The target is a peptidase C39 domain-containing protein from an unclassified Symploca.

Target sequence: MSQDFHDGRQGVRLPYRNQIPSRRIVCQELQMSCGAACVRQLLSDEGIEVAESVIRAEAEFSSEWGTEVGNLAKALTQLHPNTLYRGGGVVPGAFESLNRTGSWIARVKPITGPHFIIVDGVKDELVQIRDPWGPLAPGIGQGWVAKLALSDFFDYWRLGINQAVFRTK

Starting minibinder: MAKVEEISKEELLEIVKAQGDELPDFDDPNYEAEADDDNTIIYPIESGDDEFLAQVDEDGEILEVFRIIDQ

Predicted complex (target, then binder):
């Protein structure tokens, strides 16, 4: 059984470029709470500060398997006034359209197991990423700003069944 | 940053038809995606300068449509 969740010191094994820790990037608090942390980050981008525990409750978090994209979208919609979010599977050709909706959450699947990251668009053919898996441990430190080559992003997004959470209003 | 707004299926069809286009074949086996828990997949639709995301069910029926508008 592949363990998606090494202790926090092992991190997520994606082939990031220019991976830089940042105080402004939300670090997930629990082993399985990457989706909730991505929601927290998107809310924080809008000036809405919500504890991860509240987000986990809204998103029906499970310590065993984390969160589902539909429930992440529901949590965002509930917690971000006057907005709507959608979560689901997306054909890969929608990538550029998704980037135009704003920052969005992608489900990827590195060898370490399923994970959620934020996509902030593309610059210089590199996908701009914020990753809530902290360098030290869940709940300690901060998340990462990082980049992925387009081909690597698409490979890992496909393994994550091309799921996305994005804004629709 | 683009504005996103929901439109009806009927409005989507009107826009696409007015531009002389047709909706894509959602049953095309070359589309690679996996449905979420509600058995729907989100497809991009482009017609002229207009851009949309459409939620489509397993029968090929369009449920929701989101128009992406440059500002």
């Amino acid at each position: 059984m592949s363990q998606d969740f090494h202790d926090g010191r092992q991190g997520v094994r994606l082939p990031y470029r220019n991976q830089i820790p940042s105080r402004r990037i939300v670090c997930q608090e629990l082993q399985m709470s990457c989706g909730a942390a991505c929601v927290r980050q998107l809310l924080s981008d809008e000036g809405i500060e919500v504890a991860e525990s509240v987000i986990r409750a809204e998103a029906e978090f499970s310590s065993e398997w984390g969160t589902e994209v539909g429930n992440l979208a529901k949590a965002l919609t509930q917690l971000h006034p006057n907005t709507l979010y959608r979560g689901g599977g997306v054909v890969p050709g929608a990538f550029e359209s998704l980037n135009r909706t704003g920052s969005w959450i992608a489900r990827v699947k590195p060898i370490t197991g399923p994970h959620f990251i934020i996509v902030d668009g593309v610059k210089d053919e590199l996908v701009q990423i914020r990753d809530p898996w902290g360098p030290l441990a869940p709940g300690i430190g901060q998340g990462w700003v990082a980049k992925l080559a387009l081909s690597d992003f698409f490979d890992y997004w496909r393994l994550g069944i091309n799921q996305a959470v994005f804004r629709t209003k | 940053m683009a504005k996103v707004e929901e439109i009806s299926k009927e409005e989507l069809l009107e826009i696409v038809k007015a531009q002389g286009d047709e909706l894509p074949d959602f049953d095309d086996p070359n589309y690679e995606a996996e449905a979420d828990d509600d058995n729907t997949i989100i497809y991009p639709i482009e017609s002229g300068d207009d851009e949309f995301l459409a939620q489509v069910d397993e029968d090929g029926e369009i449920l929701e449509v989101f128009r992406i508008i440059d500002q």

All structures and outcomes described here are model predictions, not experimental measurements.

The first variant is Y31Q+I42L+E51F+D70E. Binder Y31 rests on target V91, and strand residue I42 contacts target V90 and F166 while its backbone hydrogen-bonds to G89 and V91. Binder E51 hydrogen-bonds to target S97 and, like D70, forms a salt bridge with R100. Computationally, this variant binds far less favorably than the starting design, which remains the incumbent. No reliable pose emerges, though losing E51's polar contacts is a plausible cost.

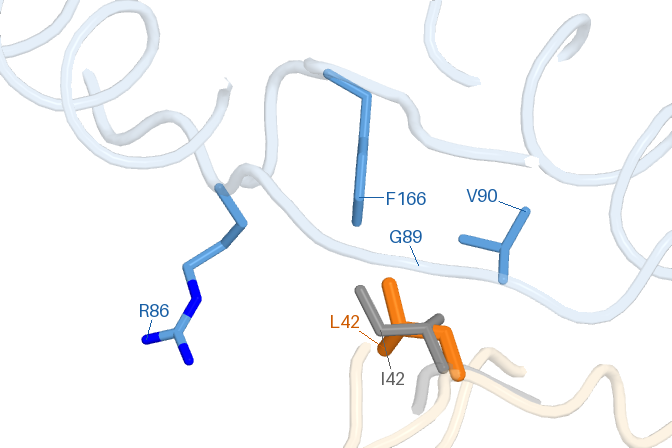
I42L with target R86, G89, V90 and F166, showing the old side chain in gray, the new in orange and the target in blue. Dashes in these pictures mark polar contacts in a single prediction; the text follows the consensus of the predictions, so the two can differ.

In E5Q+E51R+E64P, binder E5 grazes target T168, E51 engages the helix bearing S97 and R100, and E64 pairs with target R86. Predicted affinity is lower, so the incumbent stays. R51 reaches target E96 but brings positive charge near R100, and proline cannot keep the R86 salt bridge. Both changes probably cost binding.

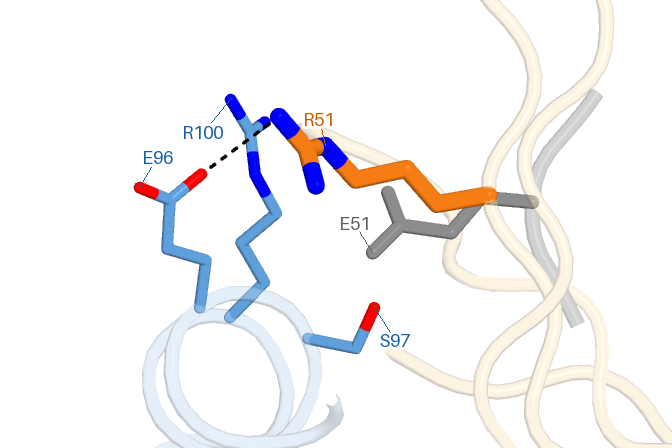
E51R with target E96, S97 and R100.

V4F+E5D+E51K+E64L alters the same three binder positions plus V4, which lies against target T101 and T168 from the first strand. It is predicted to weaken binding sharply and is discarded. Its placement is uncertain, but it again removes the acidic partners of target R86 and R100.

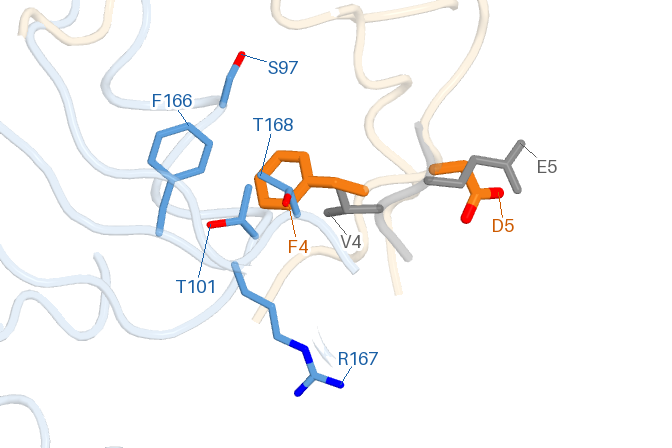
V4F+E5D on the incumbent's pose, with target T101, F166 and T168.

A2E+D38E+Q55A changes binder A2, which contacts target R100, loop residue D38, which has no stable contact, and Q55, which skims target R86. The computed binding is more favorable, and this becomes the incumbent. E2 makes no lasting contact, but E38 forms a salt bridge with R86, as does binder D36, while T40 and I42 also engage that arginine. Glutamate's longer reach may help, although no substitution is isolated.

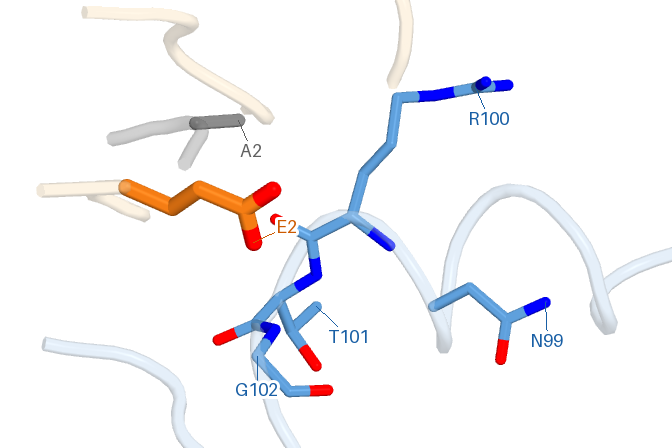
A2E with target N99, R100, T101 and G102.

D36H+F66Y+I68Q replaces the binder aspartate now paired with target R86 and two fourth-strand residues, F66 against target T168 and I68 against R100. Modelled affinity falls steeply, and the variant is dropped. With no dependable pose, one can only suspect the lost salt bridge or the added polarity on the contact face.

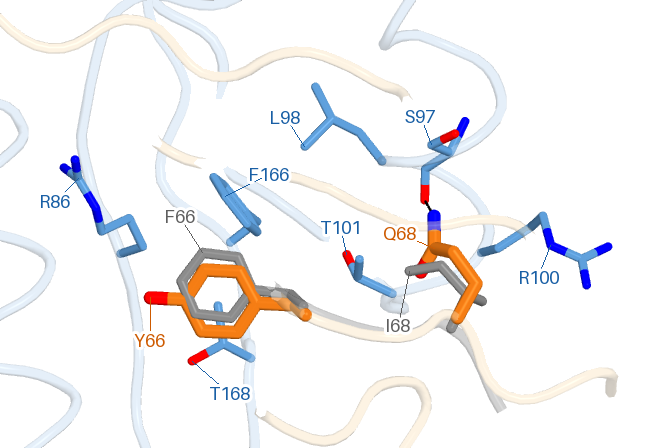
I68Q+F66Y with target S97, R100, F166 and T168.

I42Q+E51D+F66K changes the binder residue that pairs with the target backbone, along with those facing target R100 and T168. Binding is predicted to be much weaker, leaving the incumbent in place. The complex is poorly defined; glutamine and lysine likely suit these spots less well than the hydrophobic residues they replace.

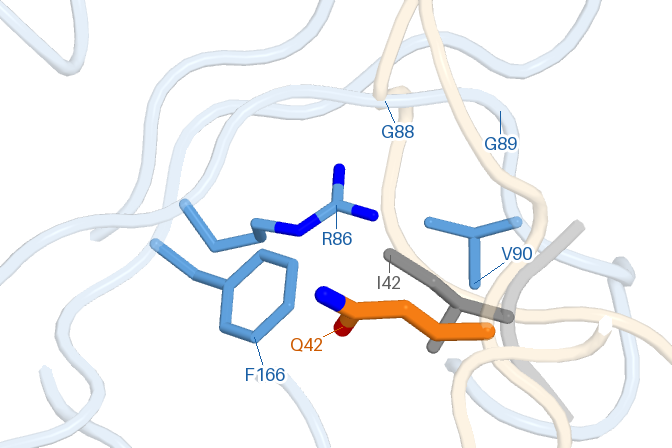
I42Q on the incumbent's pose, with target G89, V90 and F166.

In E32D+P44R+E51L+E64P, binder E32 brushes target R158, I161 and N162, and P44 sits against target V91, G93 and A94. E51 and E64 hold their salt bridges. The variant compares very poorly with the incumbent in the prediction and is rejected. No pose can be trusted, but arginine may crowd the start of the target helix, and both acids are gone.

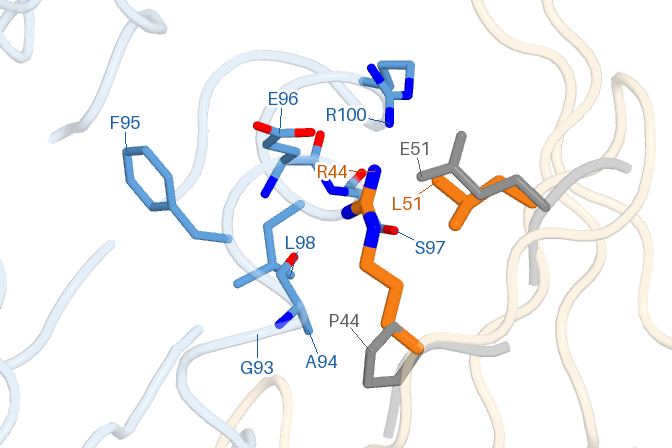
P44R+E51L on the incumbent's pose, with target G93, A94, S97 and R100.

E34Q+T40M+I41G+E51W alters binder E34, against target I161, T40, hydrogen-bonded to target R86, and I41, just touching target G89 and V91, together with E51. Expected affinity is far lower, and the incumbent stands. The binder finds no clear placement. Methionine cannot reproduce the threonine's hydrogen bond, and glycine may loosen the pairing strand.

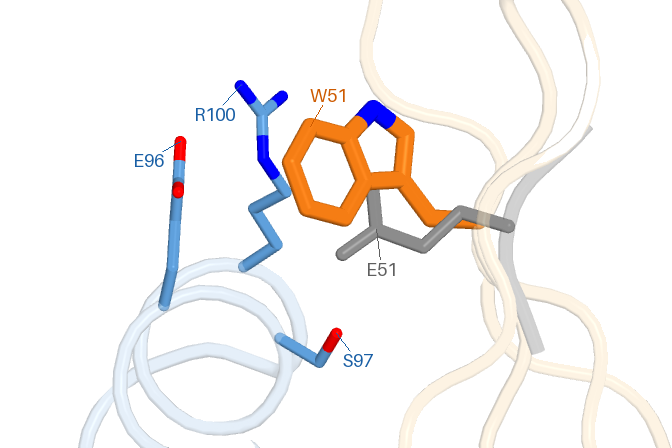
E51W with target E96, S97 and R100.

V4H+I42V+F52S changes the binder's contacts with target T101 and T168 (V4) and with R86, V90 and F166 (I42), plus F52, which only grazes S97. It is predicted to weaken binding greatly and is set aside. Without a settled pose the cause is unclear, though valine may underfill the space and serine may destabilize the binder's fold.

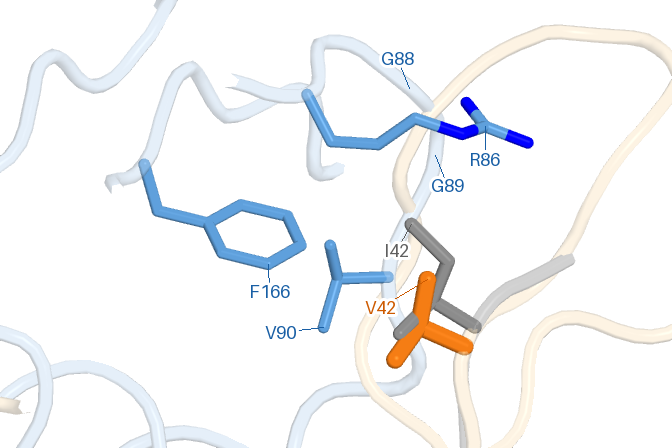
I42V on the incumbent's pose, with target R86, V90 and F166.

In E2D+E51D+F52Y+L53F, binder E2 has no stable partner, while E51, F52 and L53 lie along the third strand near target S97, with L53 also meeting F166. Computed binding is much less favorable, so the incumbent is kept. D2 gains a salt bridge with target R100, and F53 additionally reaches target L98 and T101. The shorter D51 keeps its salt bridge but loses S97. That loss, or crowding by phenylalanine, may outweigh the added contacts.

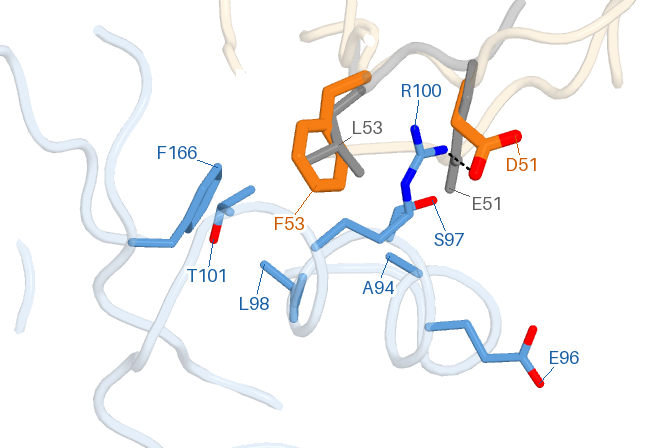
L53F+E51D with target S97, L98, R100, T101 and F166.

V4I+E34D+I68V makes conservative changes at binder residues touching target T101 and T168, I161, and R100, respectively. Predicted affinity drops markedly, and none is retained. I4 loses T101, while D34 and V68 keep their partners. The contacts do not explain so large a decline.

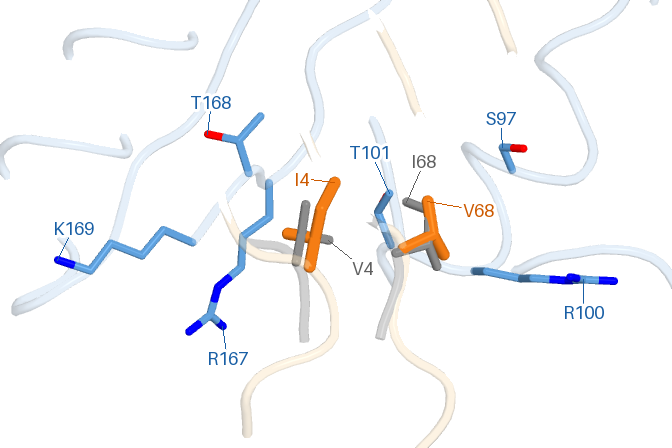
V4I+I68V with target S97, R100, T101 and T168.

E34T+P44D+L53P changes the binder residues against target I161, against G93 and A94, and against S97 and F166. It is predicted to weaken binding severely and is discarded. The pose is unresolved. Proline probably disrupts the binder's third strand, and aspartate puts charge beside a nonpolar patch.

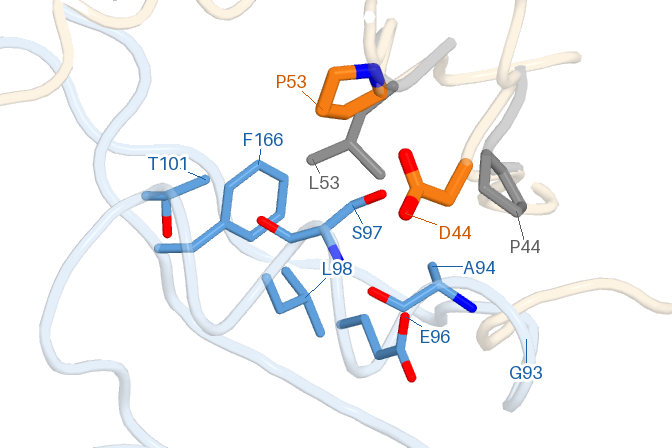
L53P+P44D on the incumbent's pose, with target G93, A94, S97 and F166.

E34H+E46H+R67Y replaces binder E34, which contacts target I161, and strand residues E46 and R67, neither of which steadily touches the target. The variant is computed to bind more favorably and becomes the incumbent. H34 lightly meets target G89, I161 and N162, H46 skims S97 and R100, and Y67 stays unengaged. Binder F66 gains target F166 as Y31 loses V91, suggesting a shift in fit that cannot be assigned to one substitution.

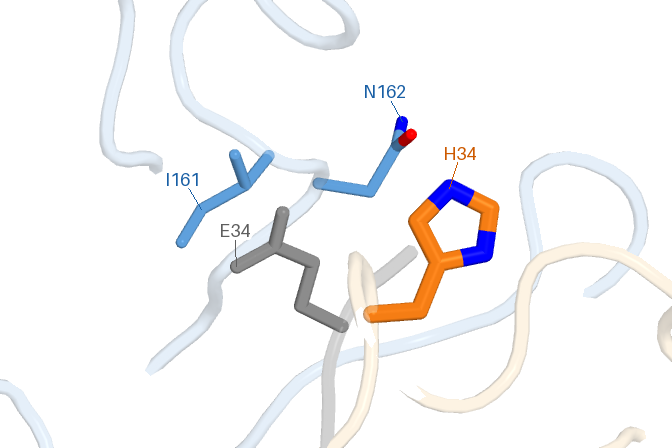
E34H with target I161 and N162.

D37H+E38W+Y43F+F66L alters binder D37, near the like-charged target E68, and E38, now only brushing target R86. It also changes Y43, against target V91, and F66, against R86, F166 and T168. Modelled affinity is far lower, and the incumbent holds. No credible pose results; leucine may cover less of that target surface than phenylalanine does.

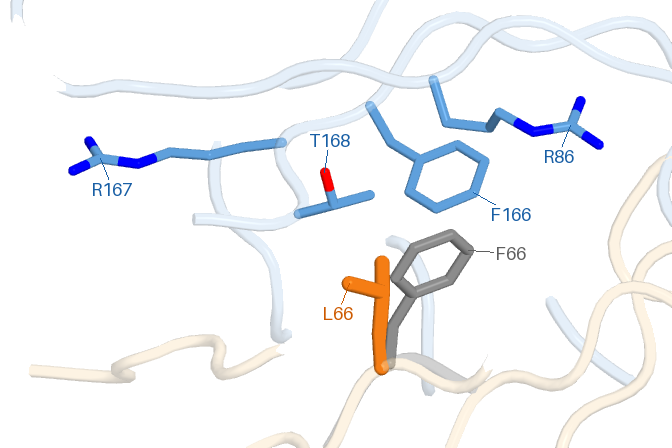
F66L on the incumbent's pose, with target R86, F166 and T168.

In T40D+I41N+I68T, binder T40 hydrogen-bonds to target R86, I41 grazes target G89 and V91, and I68 now lies along target S97, R100 and T101. Binding is predicted to weaken substantially, and the variant is dropped. Its placement is unreliable. Aspartate and asparagine favor strands less than the residues they replace, which may undermine the backbone pairing.

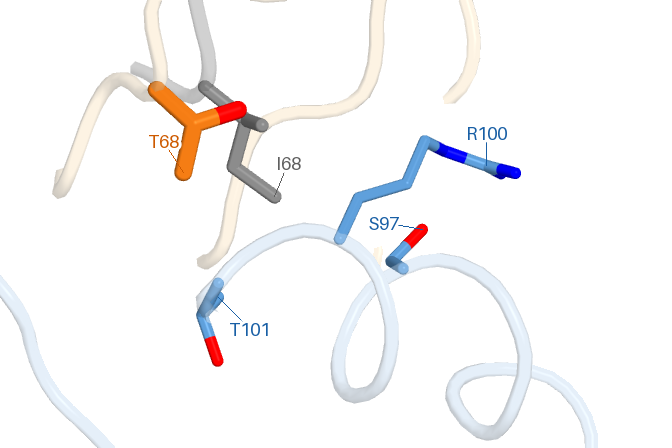
I68T on the incumbent's pose, with target S97, R100 and T101.

N30E+A35F+E38R+I41A changes binder loop residues N30 and A35, both without stable contacts, plus E38 and I41, which lightly touch target R86 and G89, respectively. Computationally it binds more favorably, and it takes over as incumbent. E30 and F35 remain unengaged, A41 still grazes G89, and R38 sits near the like-charged R86. The gain may be indirect, since binder Y31 recovers target V91, and E32 now contacts target P92 and forms a salt bridge with R158.

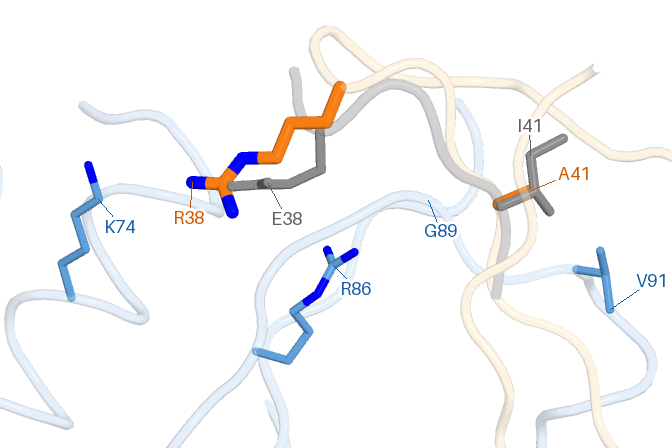
E38R+I41A with target K74, R86, G89 and V91.

Y43L+E51A+E64Q replaces the binder tyrosine against target V91 and the glutamates paired with target R100 and R86. Expected affinity is much lower, so the incumbent stays. L43 keeps V91, but A51 scarcely reaches R100, and Q64 offers R86 a hydrogen bond in place of a salt bridge. Binder E32 also loses target P92 and R158. Although binder E2 picks up R100, the lost charge pairs probably matter more.

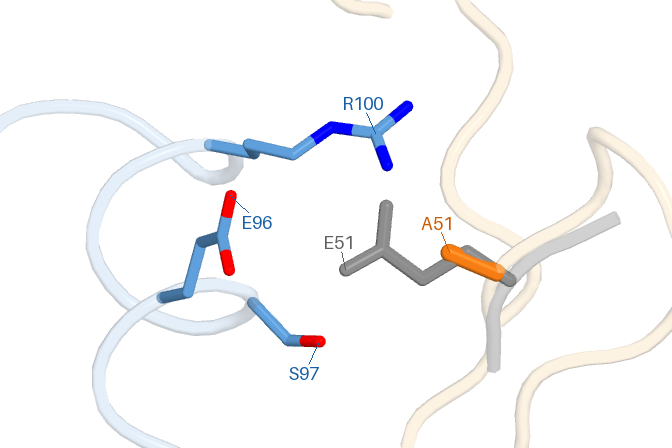
E51A with target E96, S97 and R100.

R38E+A41G+I68R changes binder R38, near target R86, A41, skimming target G89, and I68, against target S97 and T101. It is predicted to weaken binding greatly and is not adopted. No pose is well supported. Glutamate at 38 appeared in earlier incumbents, so suspicion falls more on the strand glycine or on arginine near target R100.

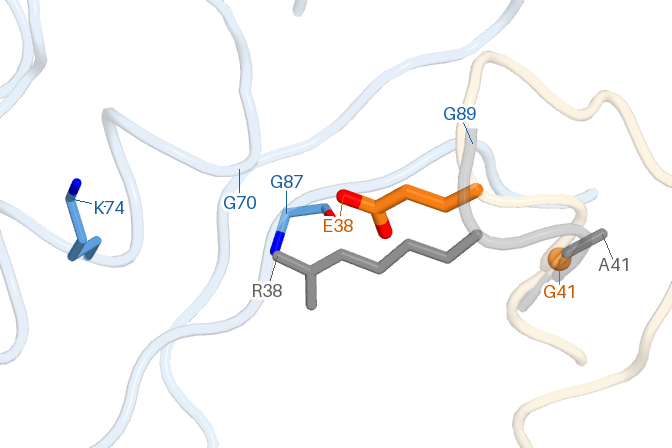
R38E+A41G with target G70, K74, G87 and G89.

The best design overall is the incumbent reached with N30E+A35F+E38R+I41A. Relative to the start it carries A2E+N30E+E34H+A35F+D38R+I41A+E46H+Q55A+R67Y, and it is predicted to bind far better, with a confidently modelled interface.

Final sequence: MEKVEEISKEELLEIVKAQGDELPDFDDPEYEAHFDDRNTAIYPIHSGDDEFLAAVDEDGEILEVFYIIDQ

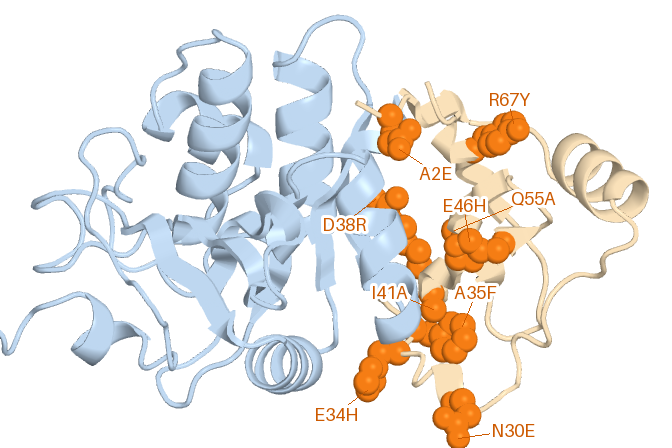
The final complex, with the target in pale blue, the binder in pale orange and side chains that differ from the start as orange spheres.

The predictions favor a binder strand that pairs with the backbone of target G89 and V91, with isoleucine at binder position 42 against target V90 and F166. Around it they favor closely fitting nonpolar or aromatic side chains: binder V4 at target T101 and T168, Y31 and Y43 at V91, P44 at G93 and A94, L53 at S97 and F166, F66 at R86, F166 and T168, and I68 at S97 and T101. The target's arginines are best met by acids, with binder E51 at R100, E64 at R86 and E32 at R158, while T40 adds a hydrogen bond to R86. Glutamate at 51 also reaches target S97, and every variant replacing it fares worse, including those with aspartate.

The predictions disfavor removing those acids, resizing the hydrophobic contacts or making them polar, and introducing glycine or proline into the strands. The computed gains come from variants that alter loops and lightly engaged positions while leaving the central contacts intact. Because every variant combines several substitutions, these preferences for individual residues remain inferences.